# A minibinder against an Oxalobacteraceae FlxA-like protein

The binder covers a helical surface of the FlxA-like protein, where leucine, isoleucine and methionine side chains lie among polar and charged ones. It meets this surface mainly through its second helix. Nothing here is measured in a lab: all structures and outcomes come from computational prediction.

Target: MVSSVLSGSARRMELSVSAQDQISMILKSIKGLRKKVVLLQKQLMEETDPQARVLLSKQIQDLQNTIALLERQIAQIEEAERRRAQMRQQAQLDMAAEHKRREQ

Starting binder: SSLYRFLQRLDEELQEALRDNEEAQRELQALETEFNIAYALRLMSDDPDDPEEFFRDFASRFLSIYRRFAD

Here is the predicted structure of the unmutated complex.
Amino acid sequence: MVSSVLSGSARRMELSVSAQDQISMILKSIKGLRKKVVLLQKQLMEETDPQARVLLSKQIQDLQNTIALLERQIAQIEEAERRRAQMRQQAQLDMAAEHKRREQ
Amino acid sequence: SSLYRFLQRLDEELQEALRDNEEAQRELQALETEFNIAYALRLMSDDPDDPEEFFRDFASRFLSIYRRFAD
Repeated sequence: MVSSVLSGSARRMELSVSAQDQISMILKSIKGLRKKVVLLQKQLMEETDPQARVLLSKQIQDLQNTIALLERQIAQIEEAERRRAQMRQQAQLDMAAEHKRREQ
Repeated sequence: SSLYRFLQRLDEELQEALRDNEEAQRELQALETEFNIAYALRLMSDDPDDPEEFFRDFASRFLSIYRRFAD
């Protein structure tokens, strides 16, 4: 399903270069983790030893938990960037008000 | 495990202690990202190195941020 251009017209977040680099590296890690999950799930489907199945299930769960943590970290980075943009806008307004006072 | 939980608690305490320092918060966030990526790579490895050294190295790096900004 295409995230429609109409829905995607919500405010685009302005991200710093550092935040863009962090998110890019996180996404690469998520891709690797998802690939490993698929491989281990296939291995689990073929495994008959009960102890080996428990270990594989634990590995899969650990990978999936880490994916969720990384997805939350992307959201945290984006929220921090949004807060900083708001603070910069407020600082510009404060500087404009101070300049106006000095002209009096 | 216990080393992972220790590092999580350290990070939380440093975020609170440095909450009013924007540069410190950016450095903490970058180190958190680096740690989570390194931890992900560790989970994907068939032969990860010593877990105590791994967690100790990151704990030292978190404490270094504190020492630089806590004045």

Each mutant is built on the best design so far and compared with it. Substituted residues belong to the binder, and the residues they touch belong to the target.

## 1. A30K and L41Q

Ala30 grazes the target's Gln22, while Leu41 has no steady contact. For this binder, the pair is predicted to help binding, and both substitutions carry forward. Lys30 brushes Ser18 and Gln22, and Gln41 stays unengaged. These faint contacts do not explain the gain.

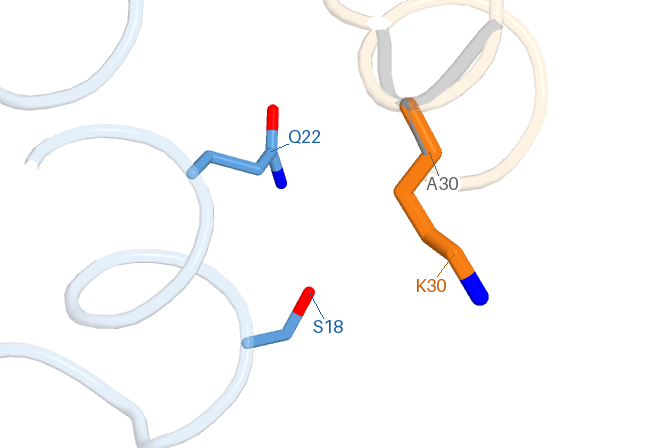
A30K beside Ser18 and Gln22, with the old side chain gray, the new one orange and target residues blue. These views use one predicted model apiece and draw its polar contacts as dashes; only those that persist from model to model count as bonds in the text.

## 2. R26F and A40N

Arg26 rests against the target's like-charged Arg84, and Ala40 against Leu33. The predicted consequence for complex formation is a large loss. No reliable binding arrangement emerges. Asparagine may be too large and polar beside Leu33, though Phe26 could also be responsible.

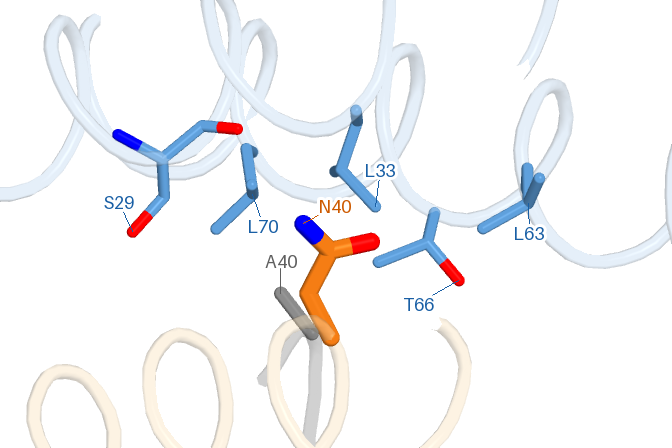
A40N laid onto the earlier design's pose, near the target's Ser29, Leu33, Leu63, Thr66 and Leu70.

## 3. E32Q and L43V

Glu32 skims the target's Gln73, and Leu43 sits against Leu63 and Thr66. The likely result is a gain in predicted affinity, and both substitutions are kept. Gln32 still only skims Gln73, Val43 meets Asp62 and Leu63, and the binder's Arg26 stops packing against Arg84. The shorter valine may seat better, although removing the charge at position 32 could also contribute.

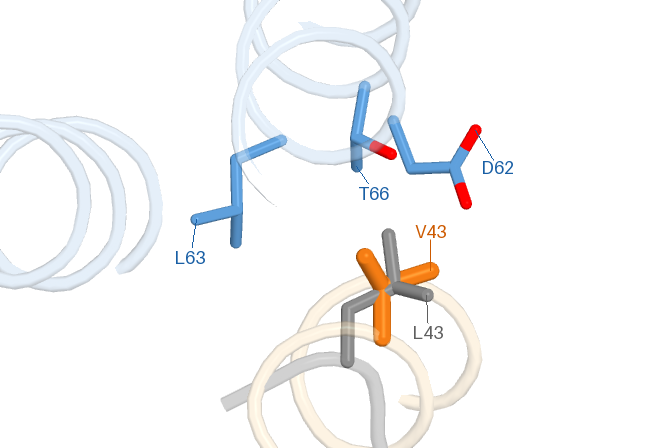
L43V with the target's Asp62, Leu63 and Thr66.

## 4. E22D and R26Q

Glu22 now only brushes the target's Arg84, and Arg26 holds a like charge near it. This pair is predicted to be roughly binding-neutral and is not kept. Asp22 forms a salt bridge with Arg84, and Gln26 lies against it. Better charge matching brings no clear benefit, perhaps because water screens this end of the interface.

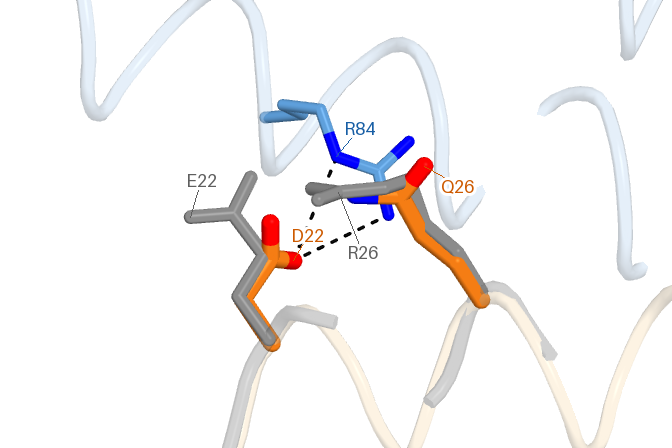
E22D and R26Q beside the target's Arg84.

## 5. Y39H and A40R

Tyr39 lightly touches the target's Thr66 and Leu69, while Ala40 sits on Leu33. Modelled complex formation suffers a large loss, and the binder's placement becomes uncertain. A long, charged arginine probably fits poorly in the nonpolar space that alanine occupies, but His39 may share the blame.

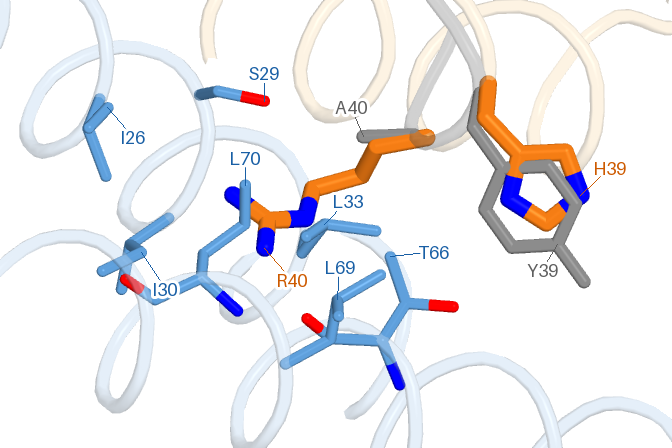
A40R and Y39H laid onto the earlier design's pose, near the target's Ile26, Leu33, Thr66, Leu69 and Leu70.

## 6. Q41P and M44I

Gln41 has no lasting contact, whereas Met44 lies against the target's Gly32 and Leu33. Predicted affinity falls. Pro41 remains unengaged, and Ile44 meets Gln59 and Leu63 instead. The binder's Glu22 gains packing on Arg84, but its Val43 loses Leu63 and its Asp46 loses a salt bridge to Lys36. Proline may distort the helix, and isoleucine may lack methionine's reach.

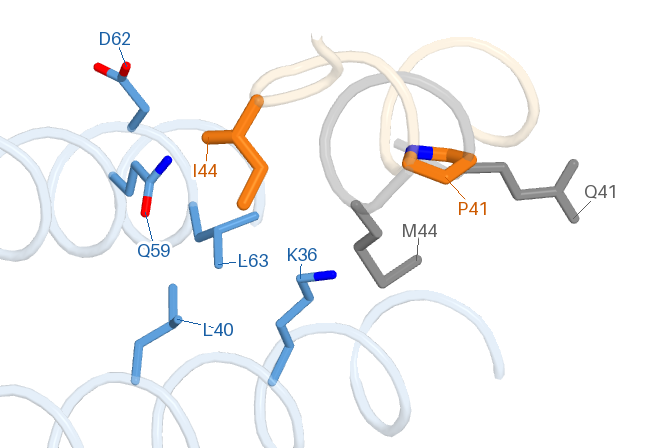
M44I and Q41P, with the old binder laid onto the new pose, near the target's Lys36, Gln59 and Leu63.

## 7. Q29N and K30S

Gln29 rests on the target's Ile77, and Lys30 grazes Ser18 and Gln22. The pair is predicted to hinder binding severely, leaving no dependable pose. Asparagine may be too short to cover Ile77, and both replacements favor helices less than the residues they displace.

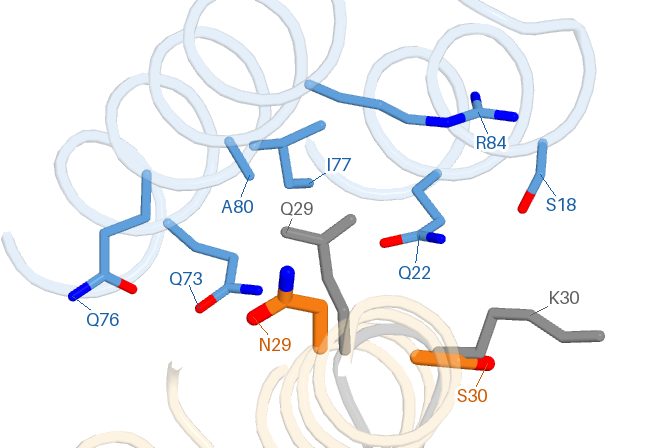
Q29N and K30S near the target's Ser18, Gln22, Gln73 and Ile77.

## 8. R26W and V43A

Arg26 lies near the target's Arg84, and Val43 contacts Asp62 and Leu63. The computed effect on complex formation is a large loss. Trp26 leans onto Ser18 and Ala19, while Ala43 only grazes Leu63 and Thr66. Lost packing at position 43, awkward bulk at 26, or both may be the cause.

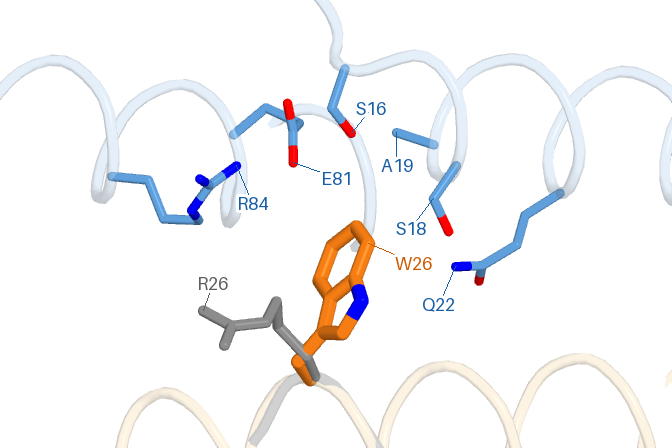
R26W among the target's Ser18, Ala19, Gln22 and Arg84.

## 9. T33L and N36Y

Thr33 hydrogen-bonds to the target's Gln22 and Gln73 and nestles against Gln22 and Ile26. Asn36 also bonds to Gln73 and touches Leu69. Predicted affinity drops sharply.

The binder's Leu33 keeps only Ile26, and Tyr36 lies on Thr66, Leu69 and Leu70. The pose shifts: the binder's Tyr4 reaches Asp62 and Thr66, and its Arg5 pairs with Asp62, while its Gln29, Val43 and Met44 lose packing. The new contacts apparently cannot replace the central hydrogen bonds.

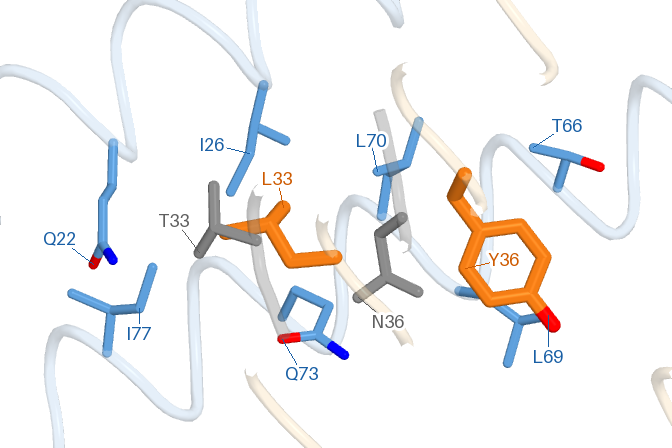
T33L and N36Y with the target's Gln22, Ile26, Thr66, Leu69, Leu70 and Gln73.

## 10. R26S and Q29R

Arg26 neighbors the target's Arg84, and Gln29 covers Ile77. For this binder, the pair is expected to hinder binding. Ser26 makes no steady contact, while Arg29 spans Ile77 and Ala80. Arginine may bring unwelcome charge toward Arg84, or serine may weaken the helix.

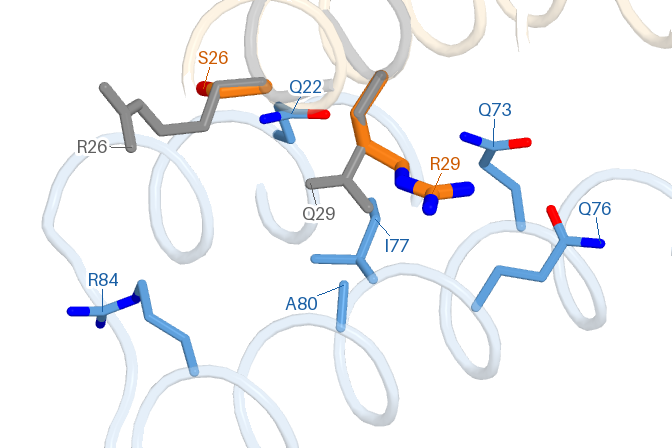
Q29R and R26S near the target's Ile77, Ala80 and Arg84.

## 11. Q29L and V43A

Gln29 contacts the target's Ile77, and Val43 sits against Asp62 and Leu63. The modelled consequence for the complex is a loss. Leu29 meets Gln76 and Ile77, and the binder's Tyr39 settles onto Thr66, but Ala43 merely brushes Leu33, Leu63 and Thr66. As in mutant 8, alanine may leave its site underfilled, although neither mutant isolates it.

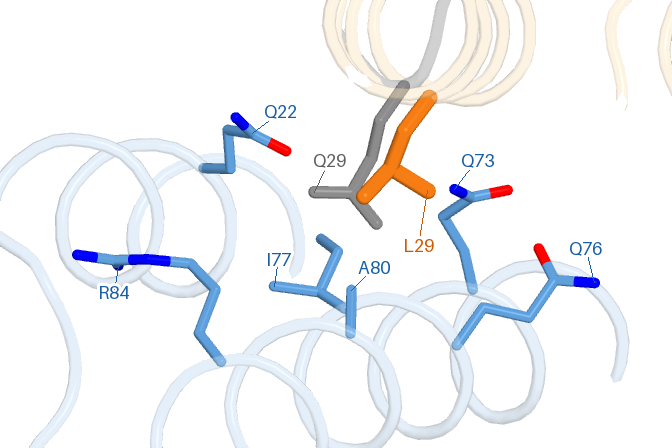
Q29L near the target's Gln73, Gln76, Ile77 and Ala80.

## 12. T33Q and V43Y

Thr33 bridges the target's Gln22 and Gln73, while Val43 touches Asp62 and Leu63. Predicted affinity is far lower, and no convincing pose is found. Glutamine can hydrogen-bond but may be too long to reproduce threonine's geometry, and tyrosine may crowd position 43.

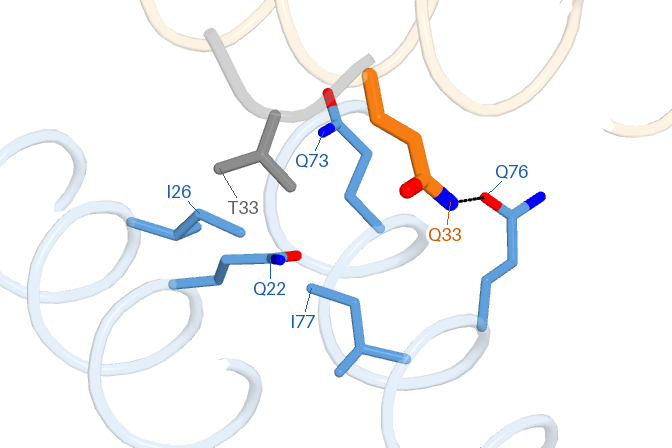
T33Q near the target's Gln22, Ile26 and Gln73.

## 13. Y4W and M44Y

Tyr4, on the first helix, skims the target's Leu69, and Met44 rests on Gly32 and Leu33. The pair is predicted to leave binding about the same and is not kept. Trp4 presses against Leu69. Tyr44 retains Gly32 and Leu33 and adds Lys36, including a backbone hydrogen bond. Both sites seem to accept large rings without rewarding them.

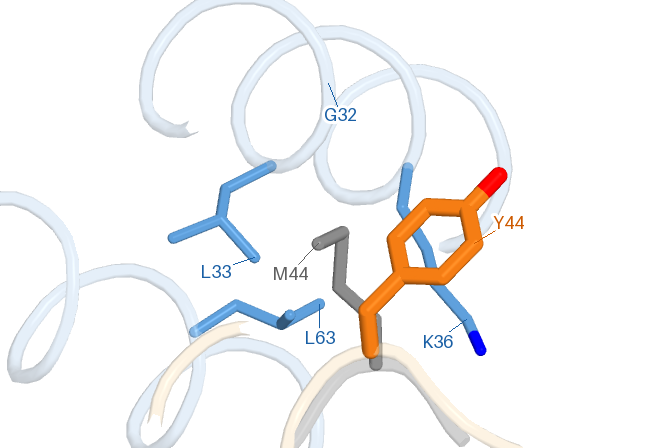
M44Y with the target's Gly32, Leu33, Lys36 and Leu63.

## 14. R26Q and T33L

Arg26 sits near the target's Arg84, and Thr33 bonds to Gln22 and Gln73. Computed complex formation shows a large loss, with no trustworthy placement. Since Gln26 is tolerated in mutant 4, albeit alongside E22D, suspicion falls on T33L, which removes the hydrogen-bonding hydroxyl.

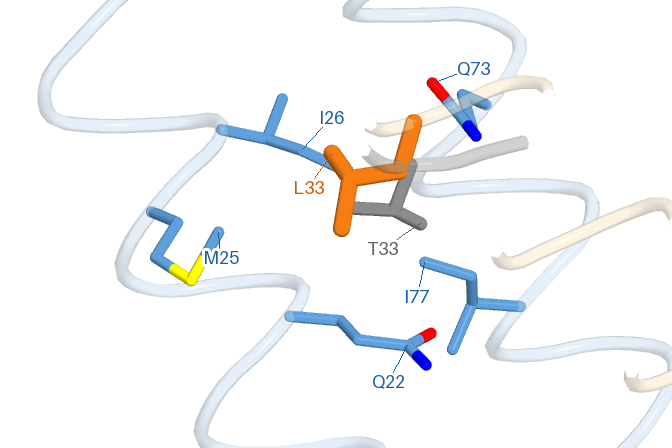
T33L among the target's Gln22, Met25, Ile26 and Gln73.

## 15. Q29K and N36R

Gln29 lies on the target's Ile77, while Asn36 touches Leu69 and bonds to Gln73. Predicted affinity falls steeply, and the binder has no well-defined position. Long, positive side chains probably suit these partly nonpolar sites poorly, and arginine may be unable to preserve the bond to Gln73.

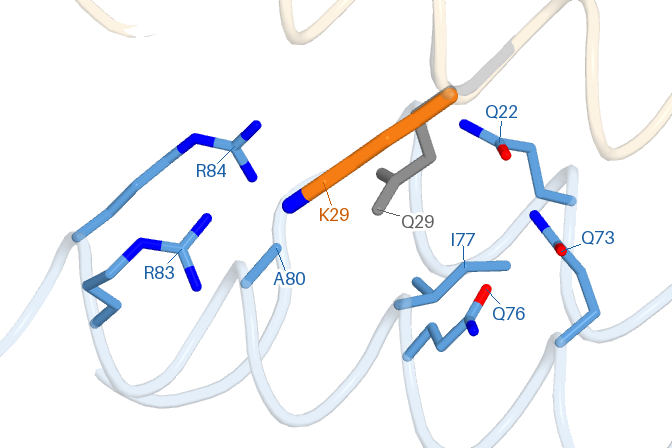
Q29K laid onto the earlier design's pose, near the target's Gln73, Ile77, Arg83 and Arg84.

## 16. E22R and M44V

Glu22 grazes the target's Arg84, and Met44 contacts Gly32 and Leu33. The pair is predicted to hinder binding. Arg22 reaches Met87, while Val44 only brushes Leu33 and Leu63. As in mutant 6, the binder's Val43 loses Leu63 and its Asp46 loses the Lys36 salt bridge. This suggests that β-branched residues fit poorly at position 44, though Arg22 may contribute.

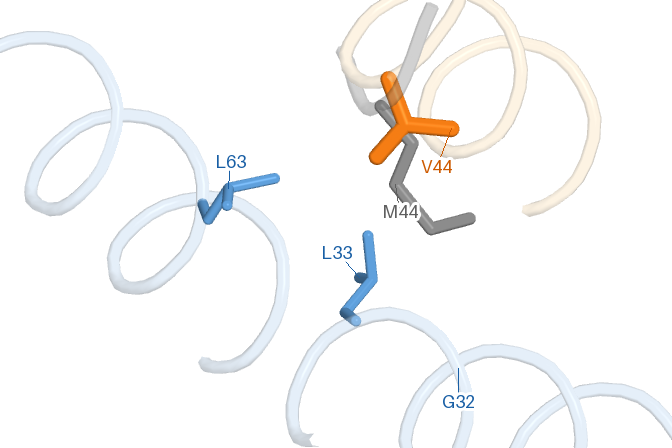
M44V near the target's Gly32, Leu33 and Leu63.

## What this target wants from a binder

The best design overall is mutant 3, carrying A30K, E32Q, L41Q and L43V. It has a confidently modelled interface and is predicted to bind far better than the starting design.

Final binder: SSLYRFLQRLDEELQEALRDNEEAQRELQKLQTEFNIAYAQRVMSDDPDDPEEFFRDFASRFLSIYRRFAD

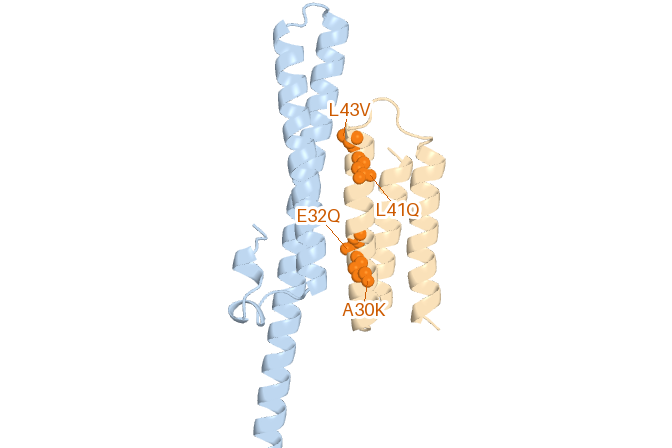
The whole final complex, with the target pale blue, the binder pale orange and side chains that differ from the start as orange spheres.

Because substitutions come in pairs, single-position preferences are inferences. The predictions favor compact polar side chains at the center: the binder's Thr33 bonding to Gln22 and Gln73, and its Asn36 to Gln73. Around them, they favor Gln29 on the target's Ile77, a small Ala40 on Leu33, and a medium nonpolar Val43 against Asp62 and Leu63. Position 44 suits methionine or tyrosine, which reach Gly32 and Leu33. The binder's Ile37 covers Met25 and Ile26, and its Asp46 pairs with Lys36, though neither is varied.

The predictions disfavor bulkier residues at 33, 36 and 40, shortening or positive charge at 29, alanine or tyrosine at 43, β-branching at 44, and proline within the binding helix. Aromatic residues at 26 appear only in large predicted losses, and improved charge pairing with the target's Arg84 offers no clear gain.